# Mutating a nanobody against the DRBM domain of ribonuclease 3

The starting design was a 124-residue nanobody modelled against the DRBM domain of ribonuclease 3 from Listeria monocytogenes serotype 4b. All structures and binding changes described here were computed, not measured in the lab.

Target sequence: DYKTQLQEIVQRDRDVLIEYDILGETGPAHNKAFDAQVIVNGQVLGKGSGRTKKQAEQSAAQFAINQLTH

Starting nanobody: EVQLLESGGGEVQPGGSLRLSCAASGFTSSLKALSWYRQAPGKQREWVSTIFKSGFALYAESVKGRFTISRDNAKNTLYLQMSSLRAEDTAVYYCARLARGVLFSRRPEDFDVWGQGTLVTVKP

A model of the two together, with the target as the first chain:
């Protein structure tokens, strides 16, 4: 679970806030794509997409983890 | 062994600009996240900004929009471009390496290599 992994990575600094936003959705009803971003300490760390809002957030979290672990 | 050395400090008038550099030498393949900290006389060391090897950057609210952190991974050099300087920015500025095994932190105790510092004085 990438959202849980990201939380564990940043929780070392207890003052850091993680927020997820759904930026929008696209596509026809039977093939929706959701776009999400994750915000860490008030700055966007990752963006992602998925067929559900939850999957989009997981994709954003995975992107964020890659930015930190590189 | 990694060593960090800051330069570029000096005196400026309010509203002025300075560019700080931090040269890394030694075992530089271990450099993932690098940060600037500052310490004004009589105050605790304060986090300023962090940049990751990926280029992602974070800033303290007090410097957001005025300071820009950057790094040149090929030269193993960290920069801090400071603009719109204010008297409260007066401090010794340090660069620091995030300890290996720590992926994210702004706590100074999670940084294991520190430079000697470079003094920035913004006249009142």

Numbering runs sequentially along each chain rather than following an antibody scheme. In the nanobody's CDR2 loop, F52, K53 and S54 met target L68, H70 and Q67, respectively, around a helix end, while F56 and L58 lay along target strand residues Q43 to L45. In CDR3, L103 touched target I9 and T69, and F104 sat among target V10, V16, V40 and L68. Binder V102, R106, R107 and D110 engaged the target loop carrying R12 and D13.

Each mutant was made from the best design so far, called the parent sequence, and replaced it only if predicted binding improved.

(1) Applied to the parent sequence, F56Q was predicted to disfavor binding. The phenylalanine had rested on target V44 and L45, and the mutant could not be placed reliably. A polar amide was probably a poor partner for those nonpolar side chains.

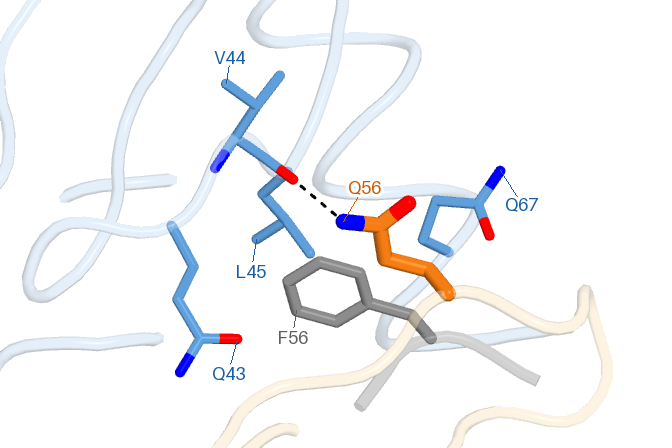
F56Q near target Q43, V44, L45 and Q67, with the old side chain gray, the new one orange and target residues blue. The close-ups each come from a single predicted structure, whose polar contacts are dashed; the text goes by what most predictions agree on, which may be fewer bonds.

(2) Against the parent sequence, F104I likely lost on predicted binding. The ring had occupied the hydrophobic patch formed by target V10, V16, V40 and L68. Isoleucine's contacts were uncertain, but a smaller, branched side chain may have been unable to span that patch.

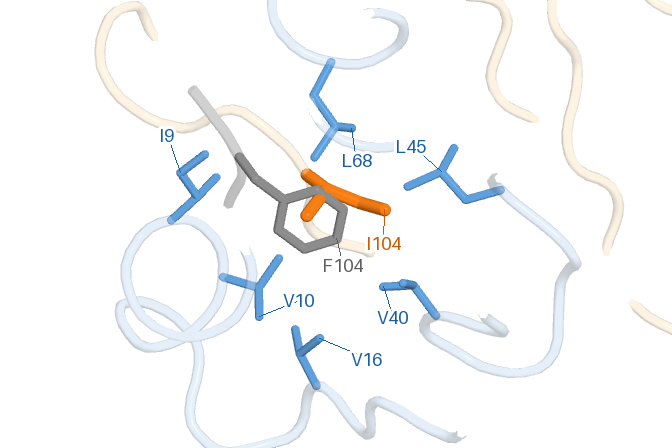
F104I among target I9, V10, V16, V40, L45 and L68.

(3) According to the structural model, V102P greatly decreased binding. Valine had leaned against target R12, and no dependable arrangement emerged with proline. Proline restricts the backbone and lacks an amide hydrogen, so it may have distorted CDR3 just ahead of binder L103 and F104.

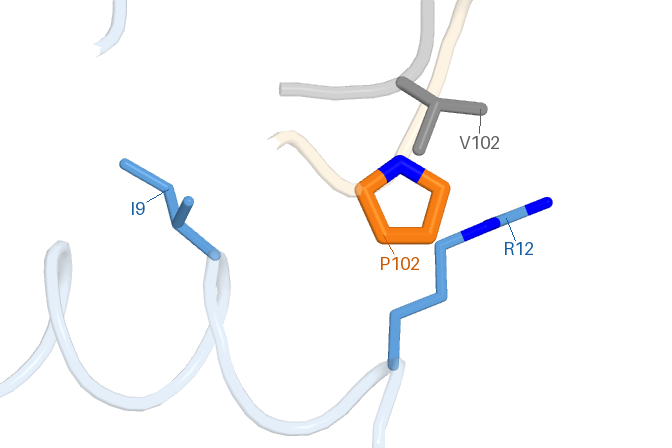
V102P overlaid on the parent's pose, beside target I9 and R12.

(4) Introduced into the parent sequence, S105K strongly disfavored binding in the prediction. This CDR3 serine had only grazed target D13, and the mutant's position was unclear, so contacts did not explain the loss. A nearby acidic residue was evidently no guarantee that lysine would fit.

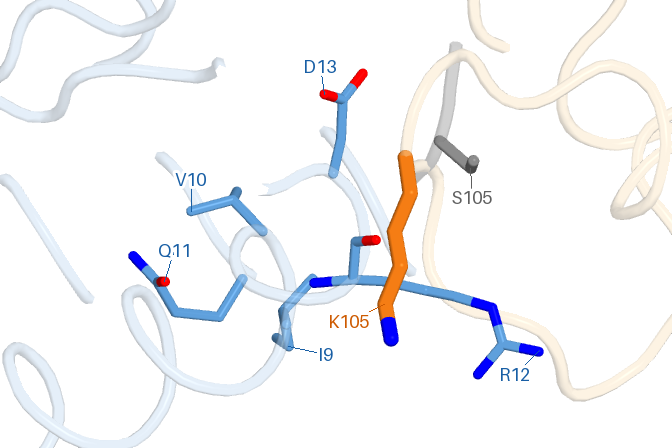
S105K overlaid on the parent's pose, beside target I9 through D13.

(5) Compared with the parent sequence, R106T likely tied on predicted binding and was not kept. Arginine had lain against target D13, forming a salt bridge and a backbone hydrogen bond, and had also hydrogen-bonded to target N41. Threonine offered only a hydrogen bond to D13, while binder V102 and R107 lost their packing and hydrogen bond, respectively, with target R12. This network apparently mattered less than it looked.

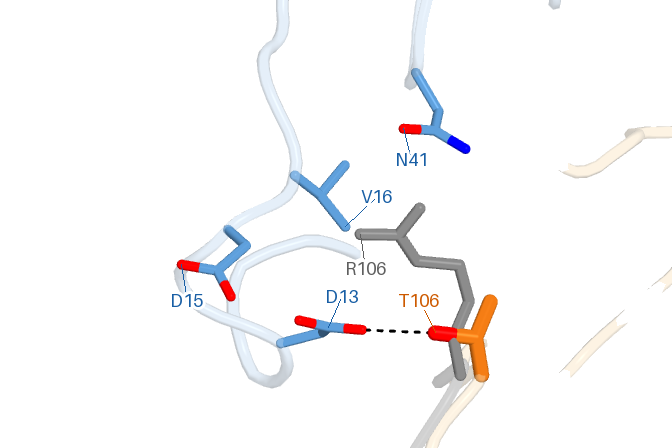
R106T near target D13, D15, V16 and N41.

(6) In the structural model, K53L with R106K decreased binding. Binder K53 had touched target H70, and R106 had engaged target D13 and N41. The first mutation removed a charge and the second reshaped one, but the resulting complex was uncertain and neither could be blamed separately.

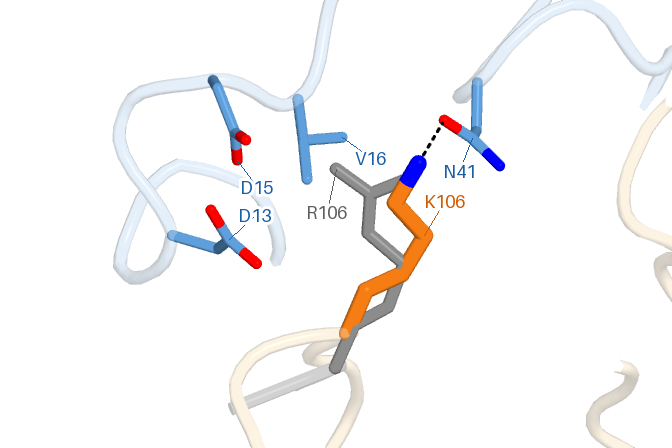
R106K near target D13, D15, V16 and N41.

(7) Applied together, S54T and F56W were predicted to be binding-neutral, and the parent sequence stayed. Threonine still touched target Q67 but lost serine's hydrogen bond to its backbone. Tryptophan spread further than phenylalanine, covering target V40, Q43, L45 and L68 and hydrogen-bonding to the V44 backbone. A gain may have offset a loss, or neither may have mattered much.

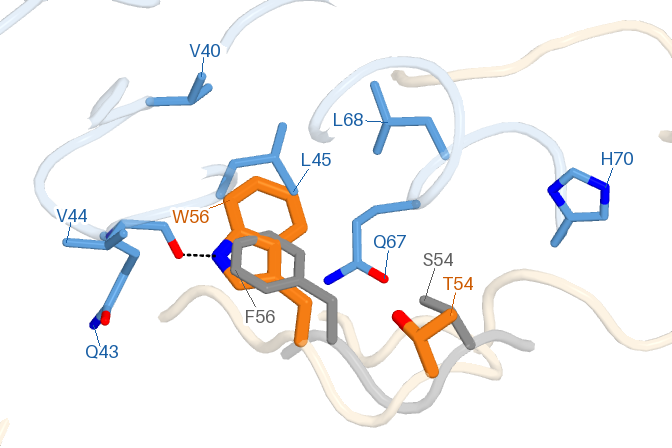
S54T and F56W near target V40, Q43, V44, L45, Q67 and L68.

(8) Against the parent sequence, L58E likely lost heavily on computed binding. Leucine had rested against target Q43, and the mutant found no convincing placement. Holding a carboxylate against this uncharged strand would plausibly cost hydration with little in return.

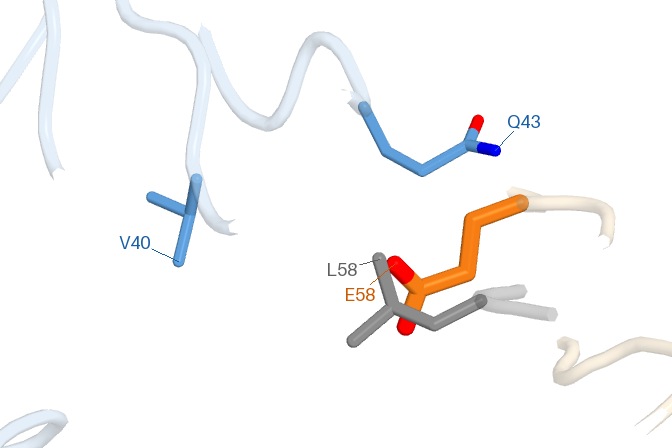
L58E beside target V40 and Q43.

(9) According to the model, F56L increased binding, and this mutant became the parent sequence. Leucine contacted target Q67 on the helix, whereas phenylalanine had lain on strand residues V44 and L45. Given the glutamine result, a compact but still nonpolar side chain may have suited this spot, although the contact shift alone did not explain the gain.

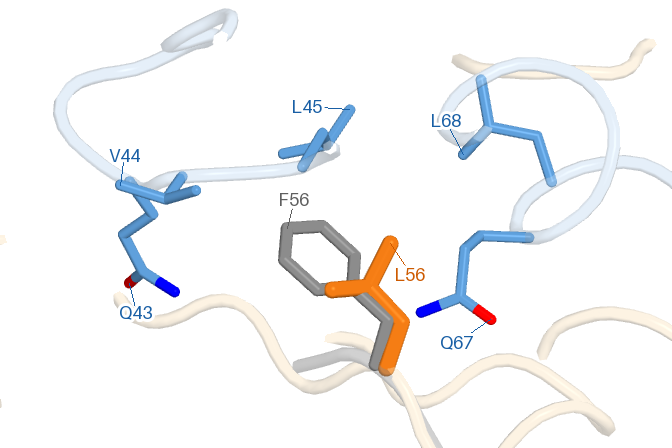
F56L near target Q43, V44, L45, Q67 and L68.

(10) Applied to the new parent sequence, F52L with Y59P was predicted to disfavor binding strongly. Binder F52 had covered target L68, and binder Y59 had made a backbone hydrogen bond to target Q43. No trustworthy complex emerged. Losing the ring, disrupting that bond with proline, or both could have been responsible.

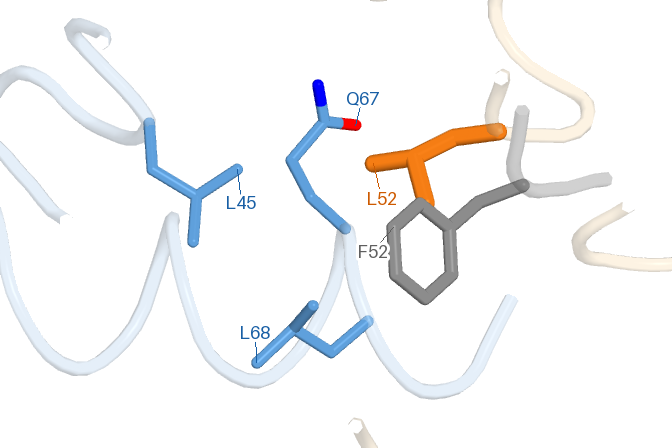
F52L near target L45, Q67 and L68.

(11) Set against the parent sequence, F52M likely lost by a wide margin on predicted binding. Here the ring on target L68 was the only thing replaced, and the nanobody's position again became uncertain. Methionine is hydrophobic but flexible, which suggested that this site needed a flat, rigid surface.

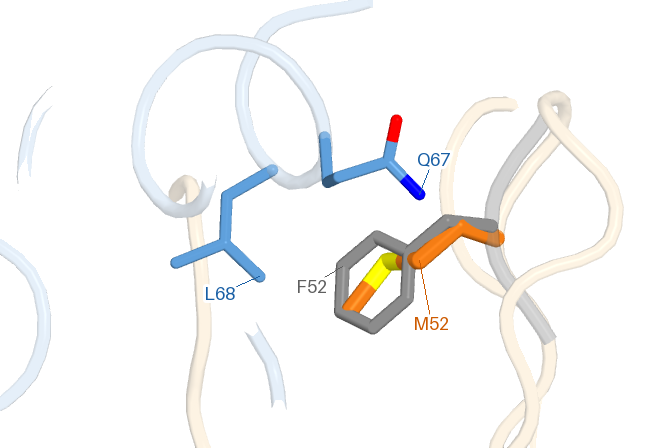
F52M beside target Q67 and L68.

(12) As modelled, L56V with S105K sharply decreased binding. Leucine had contacted target Q67 and serine had brushed target R12 and D13, but their replacements could not be located with confidence. Because S105K alone had already done badly in an earlier parent, this mutant said little about valine.

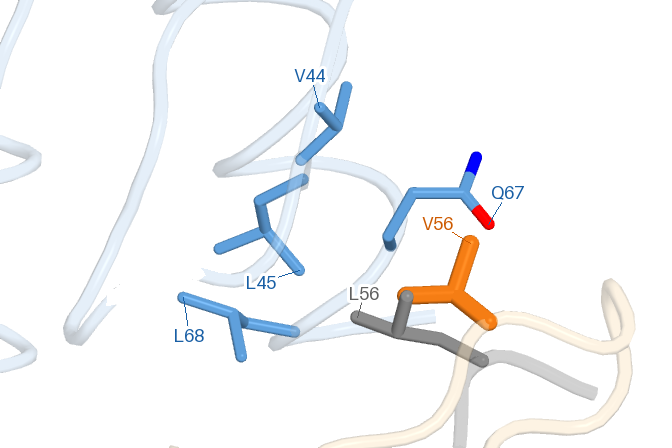
L56V near target V44, L45, Q67 and L68.

(13) Made in the parent sequence, L58H strongly disfavored predicted binding. Leucine's contact with target Q43 gave way to an unresolved interface. Histidine and glutamate are both more polar than leucine and differently shaped, so their shared result suggested a preference for an aliphatic side chain.

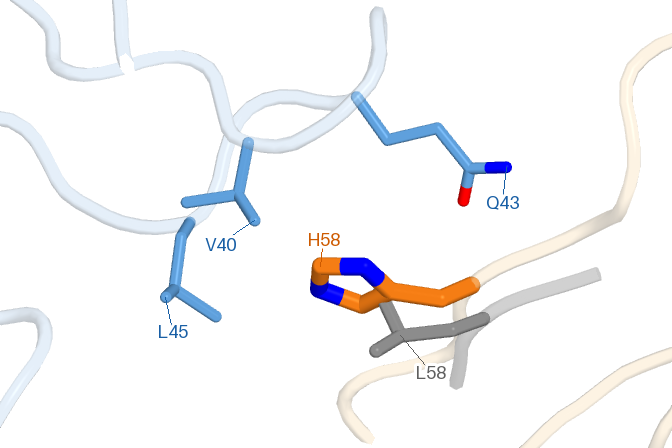
L58H beside target V40, Q43 and L45.

(14) Against the parent sequence, F52Y likely won on predicted binding and was carried forward alongside F56L. Tyrosine sat on target L68 just as phenylalanine had, preserving the ring that leucine and methionine lacked. No hydrogen bond appeared for its hydroxyl, so the contacts left the improvement unexplained.

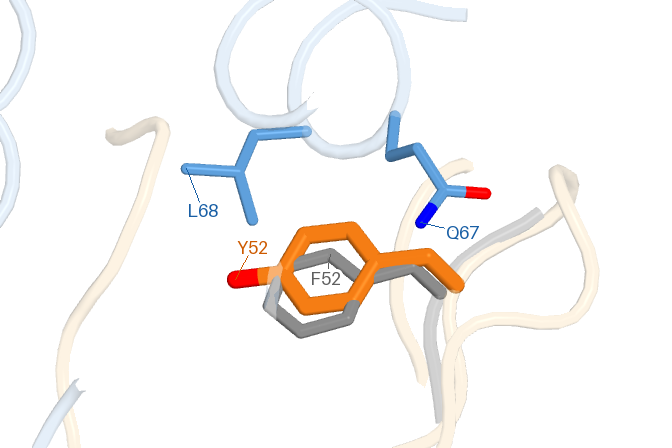
F52Y beside target Q67 and L68.

(15) According to the structural model, R106K alone decreased binding. Arginine's salt bridge and backbone hydrogen bond with target D13 gave way to glancing contacts with D13 and N41. Binder V102 and D110 stopped packing against target R12, and binder S105 lost a hydrogen bond to target D13, although binder K32 gained one to the target's T69 backbone. Since threonine had been tolerated earlier, positive charge was probably not what decided this position.

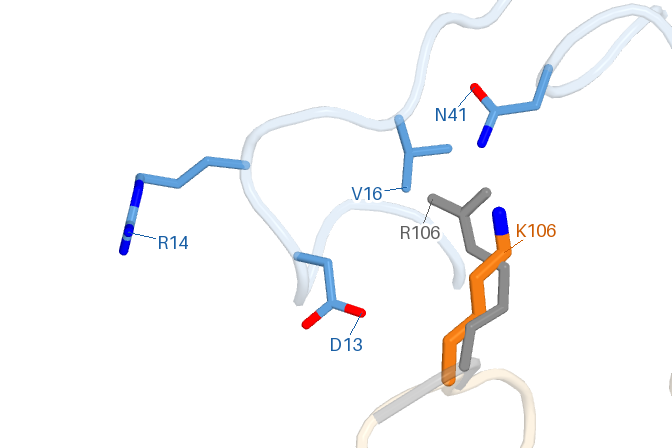
R106K near target D13, R14, V16 and N41.

(16) Applied together, F104Y and R106M were predicted to favor binding, and both entered the parent sequence. Tyrosine kept the ring's contacts with target V10, V40 and L68, and traded I9 and D13, which phenylalanine had touched in this parent, for V16 and L45. Methionine gave up arginine's bonds to target D13 and found no lasting partner. Binder S105 also lost its hydrogen bond to target D13, and binder D110 its packing against target R12. Better seating in the hydrophobic patch was a plausible cause, but neither mutation was tested alone.

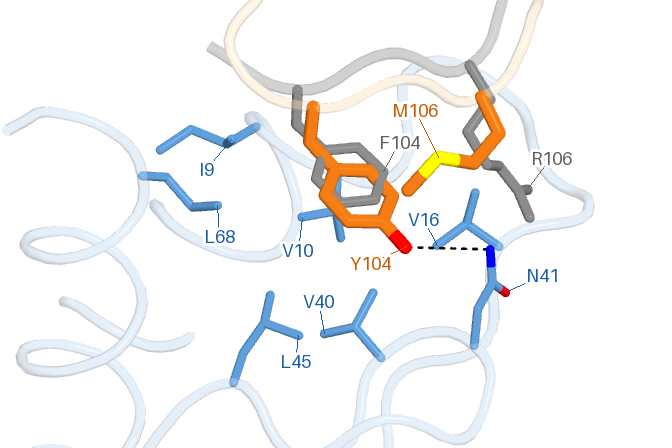
F104Y and R106M near target I9, V10, V16, V40, N41, L45 and L68.

(17) Against that parent sequence, L103Y likely tied on computed binding and was not kept. Tyrosine retained leucine's contacts with target I9 and T69 and also reached L68. There seemed to be room for a ring, but no clear benefit from it.

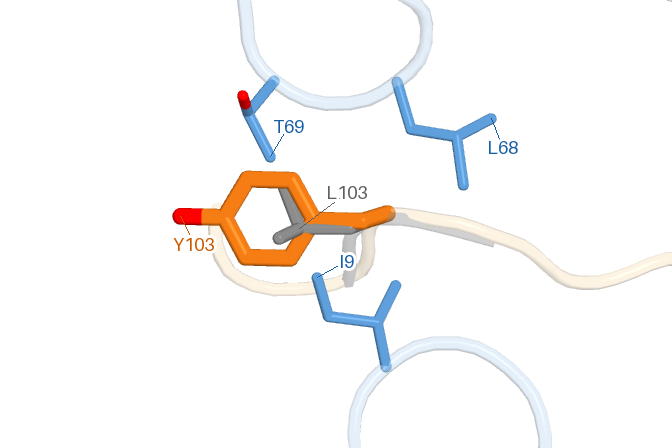
L103Y beside target I9, L68 and T69.

The best design overall was mutant 16, carrying F52Y, F56L, F104Y and R106M. Its predicted binding was far better than the starting design's, and its interface was modelled with confidence.

Final nanobody: EVQLLESGGGEVQPGGSLRLSCAASGFTSSLKALSWYRQAPGKQREWVSTIYKSGLALYAESVKGRFTISRDNAKNTLYLQMSSLRAEDTAVYYCARLARGVLYSMRPEDFDVWGQGTLVTVKP

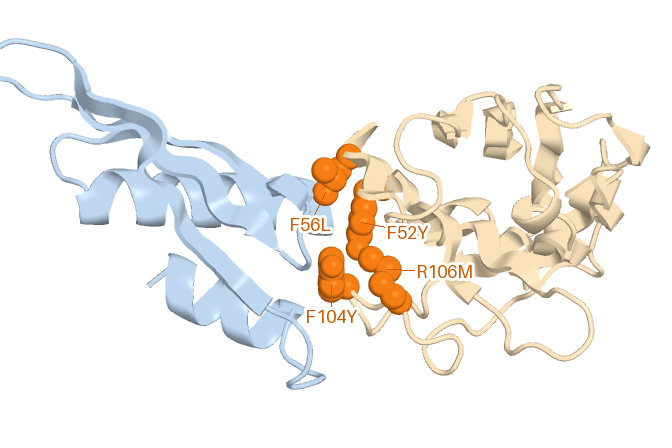
The final complex, with the target pale blue, the binder pale orange and the side chains changed from the start as orange spheres.

For this target, the predictions favored a largely hydrophobic interface with aromatic rings at two binder positions: 52, on target L68, and 104, among target V10, V16, V40, L45 and L68. The best design had tyrosine at both. They also favored leucine at binder 56, against target Q67, and at 58, against target Q43. Around this core, binder S54 hydrogen-bonded to the target's Q67 backbone, binder Y59 and K64 met target Q43, and binder V102 and D110 met target R12, the latter through a salt bridge. Binder 103 accepted leucine or tyrosine, and 106 did not need a salt bridge to target D13.

The predictions argued against non-aromatic residues at binder 52 or 104, polar replacements at 56 or 58, proline at 102, and lysine at 105 or 106. Proline at 59 remained suspect, though it was never tested alone.